# Fitting a nanobody to a RelE/ParE family toxin

How do you cover a surface where oily side chains sit right beside charged ones? This site on a type II toxin-antitoxin system RelE/ParE family toxin mixes leucines, isoleucines and phenylalanines with a histidine and several acidic residues. Burying the hydrophobic groups is generally favorable, but taking water away from a carboxylate is costly unless something replaces its hydrogen bonds.

The target sequence: MNQITFTRRALRDIKKLSLESQHRTELTIDALFDDVRAGDSLHGKWEGYWKLRAGDYRIIYLIKDESHVEIQYVRHRRKAYQRR

The starting nanobody: QVQLVESGGGLVQAGGSLRLSCAASGFTVSDYVIYWYRQAPGKEREWVAAISEGTDTTEYADSVKGRFTISRDNAKNTVYLQMNSLKPEDTAVYYCYVLVDRIYWGQGTQVTVSA

All structures and outcomes here come from computation, and no affinity has been measured. Residues are numbered sequentially along each chain, without an antibody numbering scheme. Every substitution is made in the nanobody, on the best design so far, called the current lead.

## 1. What does changing tyrosine 35 to asparagine do?

In the starting design, Tyr35 of the binding loop CDR1 rests against the target's His23 and Glu26. With asparagine, predicted affinity holds about level, and the current lead stays. Asn35 gives up that packing but forms a hydrogen bond to Glu26, so the gain may offset the loss.

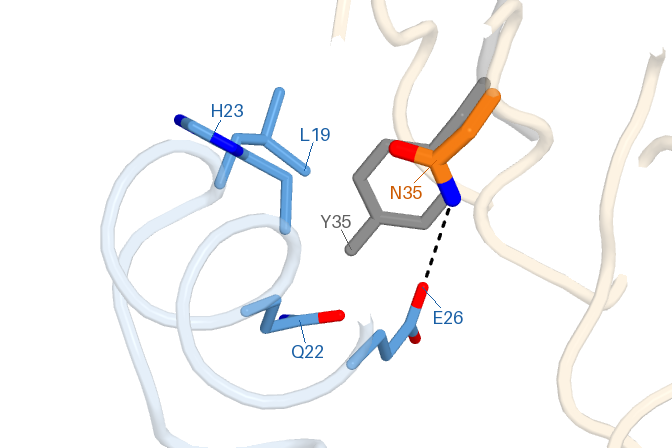
Tyrosine 35 to asparagine, with the old side chain gray, the new one orange, and target residues Leu19, Gln22, His23 and Glu26 blue. The close-ups each come from a single predicted structure, whose polar contacts are dashed; a bond that most other predictions lack is treated as absent in the text.

## 2. How does threonine 57 to phenylalanine fare?

Thr57, in CDR2, only grazes the target's Leu19. Predicted affinity falls. The variant cannot be placed reliably on the target, so it is only a guess that the ring is too bulky here.

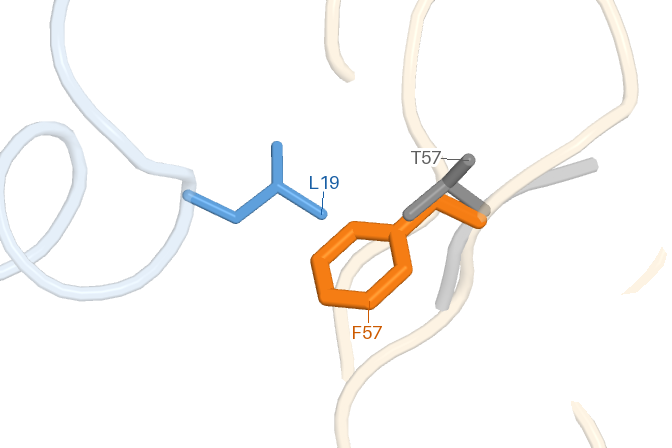
Threonine 57 to phenylalanine, beside target Leu19.

## 3. What follows from leucine 99 to valine?

Leu99, in CDR3, nestles against the target's Phe6, Leu11, Ile14 and Glu26. The substitution brings a large fall in predicted affinity, and no dependable binding arrangement emerges. Valine is still hydrophobic, but is probably too short to span this cluster.

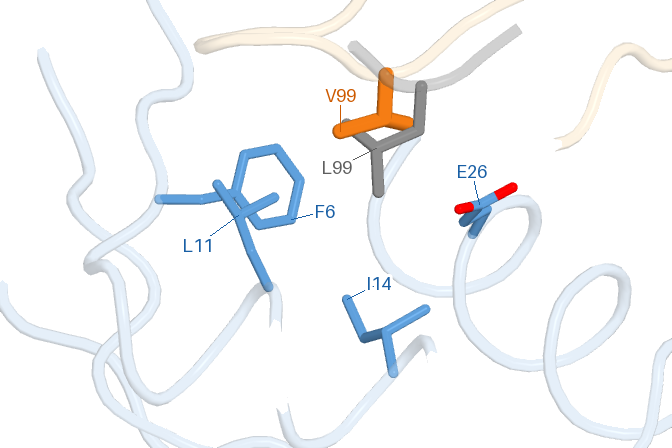
Leucine 99 to valine, among target Phe6, Leu11, Ile14 and Glu26.

## 4. Does tyrosine 97 to threonine make a difference?

Tyr97 of CDR3 lies against the target's Glu26 and hydrogen bonds to it. Predicted affinity is essentially unchanged, and the current lead keeps tyrosine. Thr97 makes no lasting contact with the target, which suggests that the tyrosine's interactions add little overall.

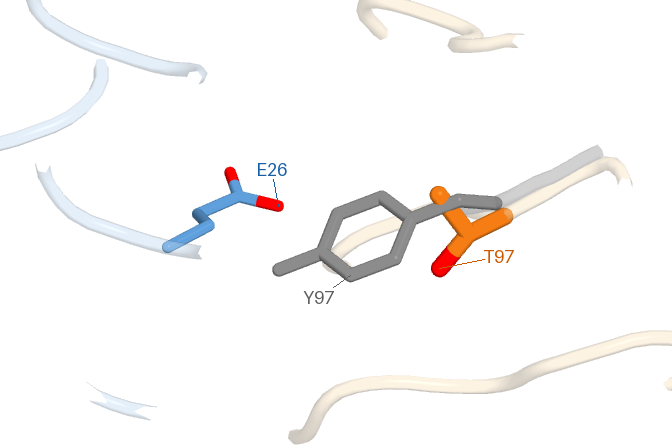
Tyrosine 97 to threonine, with target Glu26.

## 5. What about leucine 99 to serine?

This variant puts a small polar group where Leu99 meets the target's Phe6, Leu11, Ile14 and Glu26. Predicted affinity falls sharply. The complex becomes uncertain, plausibly because serine leaves the hydrophobic cluster uncovered.

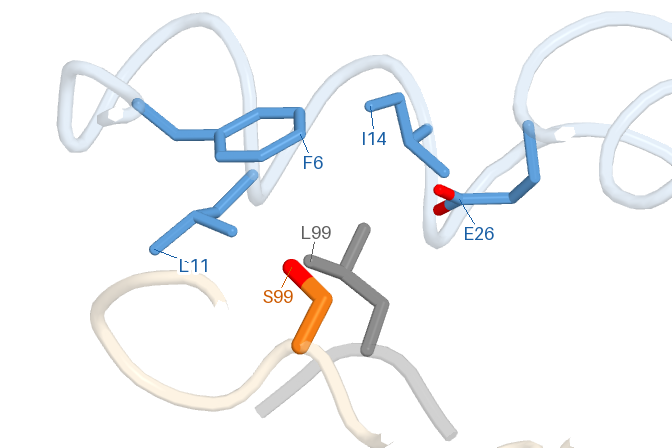
Leucine 99 to serine, near target Phe6, Leu11, Ile14 and Glu26.

## 6. How does leucine 99 to arginine compare?

Leu99 touches the target's acidic Glu26 as well as the hydrophobic cluster, and arginine brings a positive charge. Predicted affinity falls steeply, with no trustworthy placement for the variant. Any attraction to Glu26 is probably outweighed by the cost of putting a long, charged group among nonpolar ones.

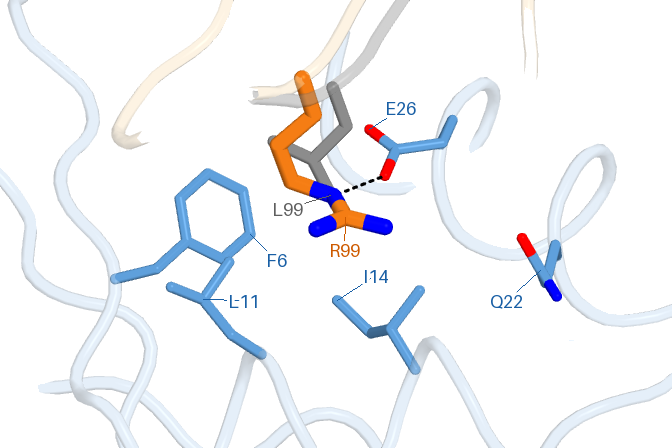
Leucine 99 to arginine, with target Phe6, Leu11, Ile14, Gln22 and Glu26.

## 7. What happens with leucine 99 to histidine?

Here a flat ring replaces the leucine lying against the target's Phe6 and its neighbors. The fall in predicted affinity is large. New contacts cannot be assigned, but histidine's polarity and shape both seem a poor match for the cluster.

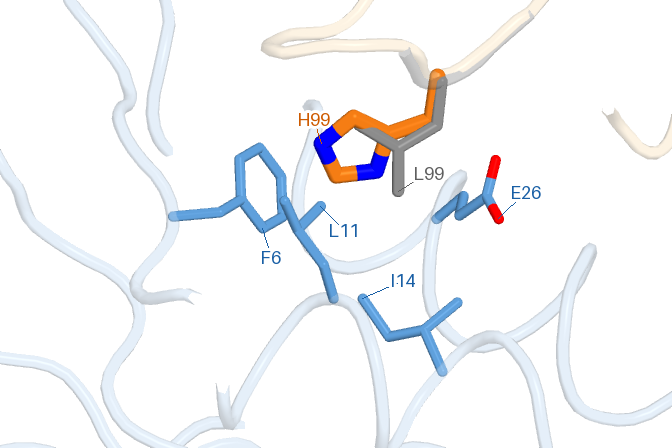
Leucine 99 to histidine, laid onto the earlier design's pose, with target Phe6, Leu11, Ile14 and Glu26.

## 8. What is the effect of aspartate 101 to tyrosine?

Asp101, in CDR3, makes only glancing contact with the target's Phe6. Predicted affinity falls with tyrosine, and the binding geometry is left unresolved. So faint an original contact does not explain the loss.

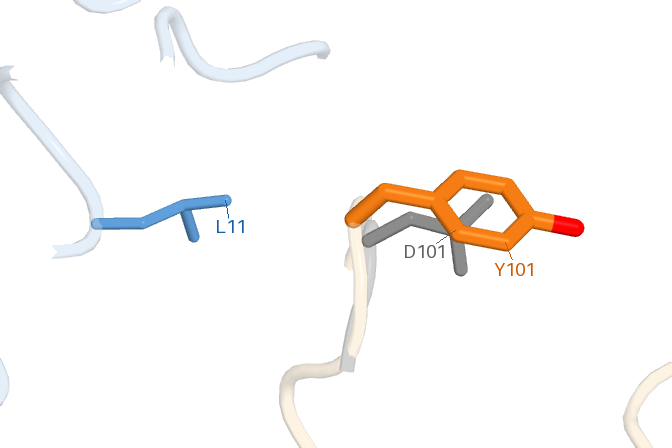
Aspartate 101 to tyrosine, with target Leu11.

## 9. Does leucine 99 to isoleucine matter?

Isoleucine has the same atoms as the leucine facing the target's Phe6, Leu11, Ile14 and Glu26, but branches closer to the backbone. Predicted affinity falls, though less than with the other substitutions here. This variant also lacks a reliable placement. Hydrophobic bulk apparently counts for something, while leucine's particular shape fits best.

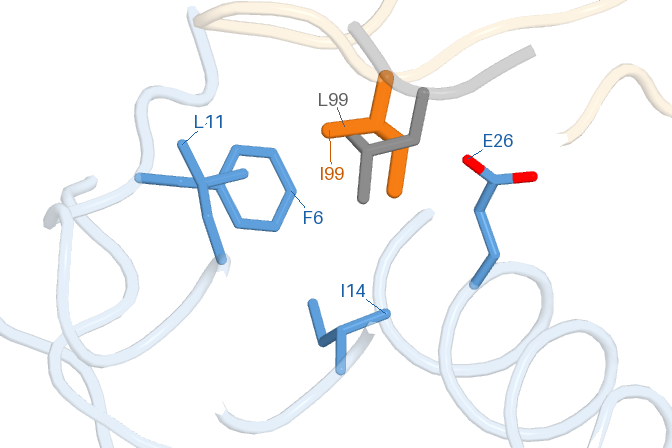
Leucine 99 to isoleucine, among target Phe6, Leu11, Ile14 and Glu26.

## 10. What comes of threonine 57 to asparagine?

Thr57, at the fringe of the target's Leu19, is exchanged for another small polar residue. Predicted affinity hardly moves, so threonine stays. Asn57 brushes Leu19 just as lightly, while the binder's Glu59 loses its hydrogen bond to the backbone of target Glu20. The position seems to accept a modest polar group more readily than a large ring.

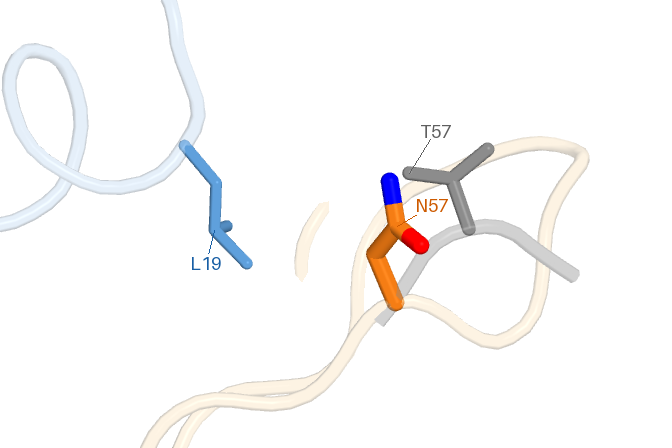
Threonine 57 to asparagine, beside target Leu19.

## 11. How does aspartate 101 to asparagine turn out?

This substitution removes the charge of Asp101, which skims the target's Phe6, while nearly preserving its shape. Predicted affinity falls, and no clear complex emerges. Since tyrosine also does worse, the negative charge may matter, perhaps through loop conformation or longer-range attraction.

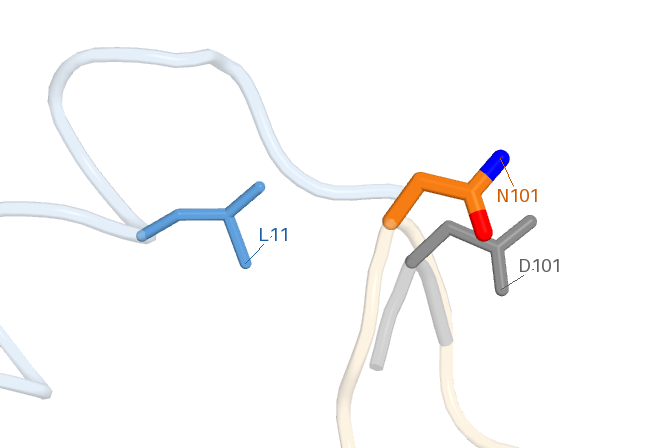
Aspartate 101 to asparagine, with target Leu11.

## 12. What does serine 52 to phenylalanine do?

Ser52 of CDR2 sits against the target's Leu19. With phenylalanine in its place, predicted affinity falls. The variant's position on the target is uncertain; although leucine is a natural partner for a ring, there may be too little room.

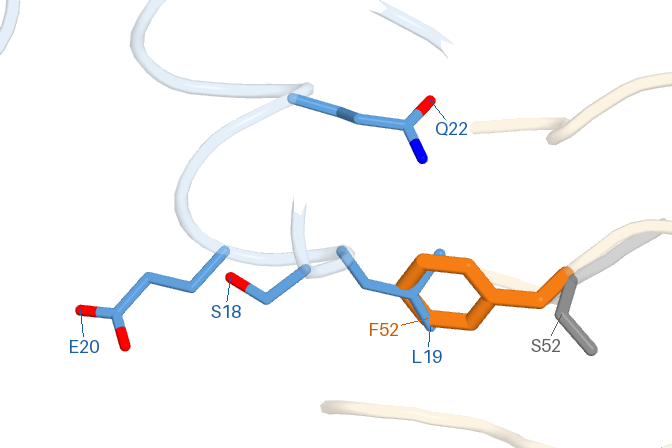
Serine 52 to phenylalanine, laid onto the earlier design's pose, with target Ser18, Leu19, Glu20 and Gln22.

## 13. What about isoleucine 103 to alanine?

Ile103, in CDR3, presses against the target's Phe6 and Phe33. Predicted affinity falls a long way, and the variant has no well-defined binding mode. Alanine's lone methyl group probably cannot bridge these aromatic rings.

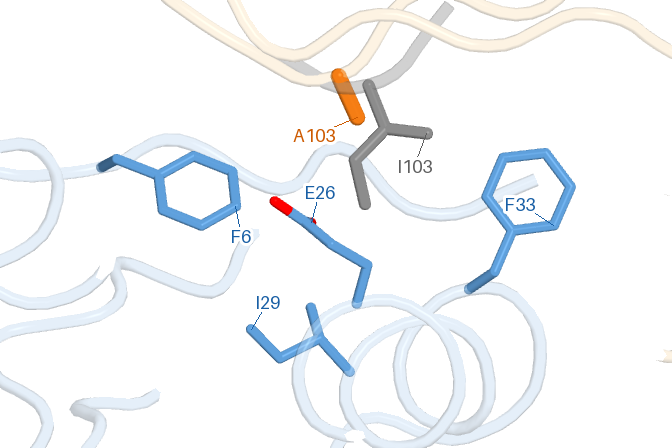
Isoleucine 103 to alanine, near target Phe6, Glu26, Ile29 and Phe33.

## 14. How does tyrosine 35 to glutamine fare?

The current lead is still the starting design, with Tyr35 against the target's His23 and Glu26. Predicted affinity rises, and this variant becomes the current lead.

Gln35 keeps contact with His23 and hydrogen bonds to Glu26, although the binder's Glu59 loses its bond to the backbone of target Glu20. Glutamine is one methylene longer than asparagine, and that reach may let it combine packing with a hydrogen bond, where tyrosine and asparagine each offer only one of these.

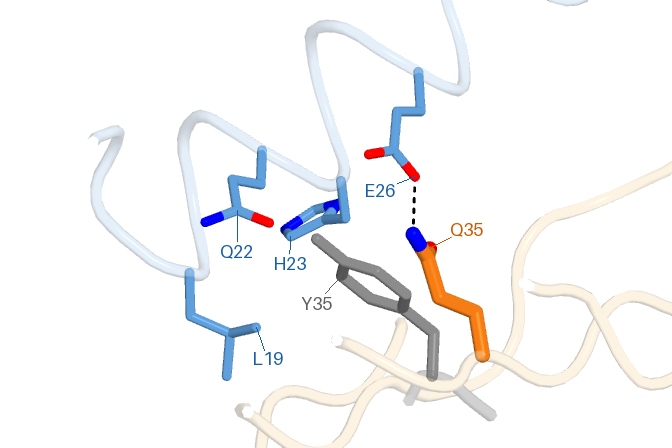
Tyrosine 35 to glutamine, with target Leu19, Gln22, His23 and Glu26.

## 15. What happens with arginine 102 to lysine?

In the current lead, now carrying Gln35, Arg102 of CDR3 lightly brushes the target's Ile4 and Phe6. Predicted affinity stays about the same, and arginine is retained. Lys102 keeps only a faint contact with Phe6. The exchange probably matters little because it preserves the charge at a peripheral position.

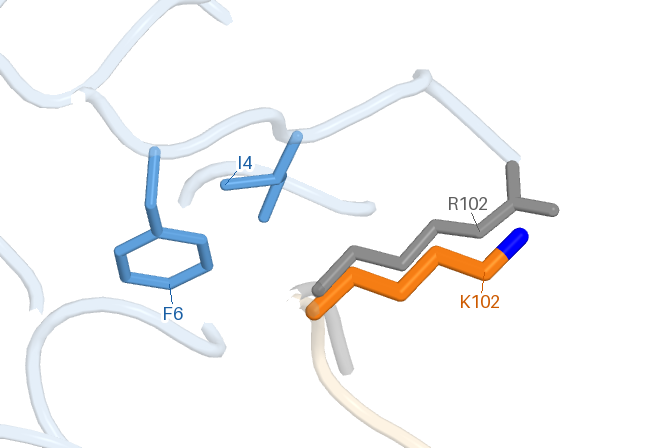
Arginine 102 to lysine, beside target Ile4 and Phe6.

## 16. What follows from serine 52 to glycine?

Glycine removes the side chain with which Ser52 meets the target's Leu19. There is no real change in predicted affinity, so serine remains. Gly52 is only just in reach of Leu19, and the binder's Tyr97 loses its hydrogen bond to target Glu26. Neither interaction appears essential.

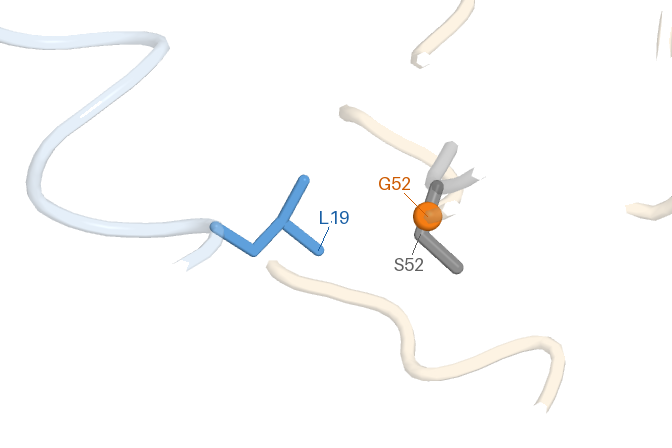
Serine 52 to glycine, beside target Leu19.

## 17. How does isoleucine 103 to methionine compare?

Ile103, which contacts the target's Phe6 and Phe33, gives way to a longer, unbranched side chain. Predicted affinity rises sharply, making this variant the current lead.

Met103 retains both phenylalanines and also reaches the target's Glu26, Ile29 and Asp30. Its flexible chain likely fills the space between strand and helix more completely. Elsewhere, the binder's Glu59 regains its hydrogen bond to the backbone of target Glu20. The binder's Asp31 loses a backbone hydrogen bond to target Lys15, and Gln35 no longer rests against target His23.

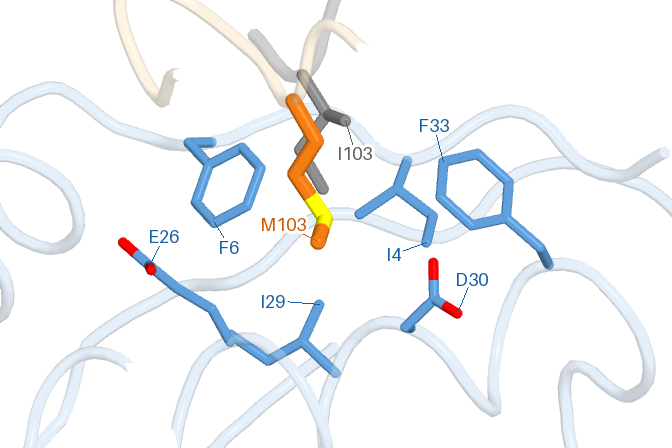
Isoleucine 103 to methionine, among target Ile4, Phe6, Glu26, Ile29, Asp30 and Phe33.

## 18. What is the effect of serine 52 to glutamate?

With Gln35 and Met103 in place, Ser52 still lies against the target's Leu19. Predicted affinity falls, and the substitution is dropped. Glu52 maintains the Leu19 contact, but the hydrogen bond from binder Glu59 to the backbone of target Glu20 disappears. Extra negative charge near these glutamates may contribute, though size would also account for the phenylalanine and glycine results.

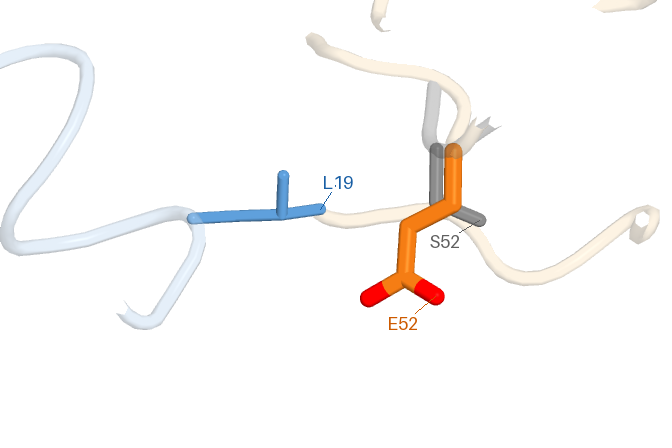
Serine 52 to glutamate, beside target Leu19.

## What does this target want from a binder?

The best design carries two substitutions, tyrosine 35 to glutamine and isoleucine 103 to methionine. Its predicted affinity is far above that of the start, although confidence in the modelled interface is only moderate.

Its sequence: QVQLVESGGGLVQAGGSLRLSCAASGFTVSDYVIQWYRQAPGKEREWVAAISEGTDTTEYADSVKGRFTISRDNAKNTVYLQMNSLKPEDTAVYYCYVLVDRMYWGQGTQVTVSA

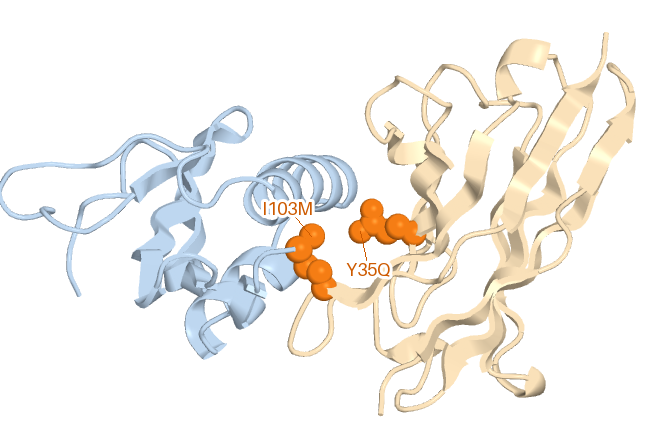
The final complex, with the target pale blue, the binder pale orange and the side chains that differ from the start as orange spheres.

Above all, the predictions favor two well-shaped hydrophobic side chains in CDR3. Leucine at position 99 fits the target's Phe6, Leu11 and Ile14 better than any replacement tried, even isoleucine. Methionine at 103 stretches from the target's Phe6 to the helix bearing Ile29 and Phe33. Beside these anchors, glutamine is preferred at 35, where it gives the target's Glu26 a hydrogen-bond partner.

The modelled interface also includes binder Val33 against target Leu19, framework Tyr37 and Trp47 against target Leu27 and His23 respectively, and a salt bridge from binder Arg45 to target Asp30. No variant substitutes these binder residues or Glu59, so their importance is untested.

Around the target's Leu19, the predictions favor a small residue at binder position 52 and a modest polar one at 57. They also favor keeping aspartate at 101, while tolerating threonine at 97 and lysine at 102. They argue against shrinking either anchor, putting polar or charged groups at 99, or adding bulk at 52 and 57.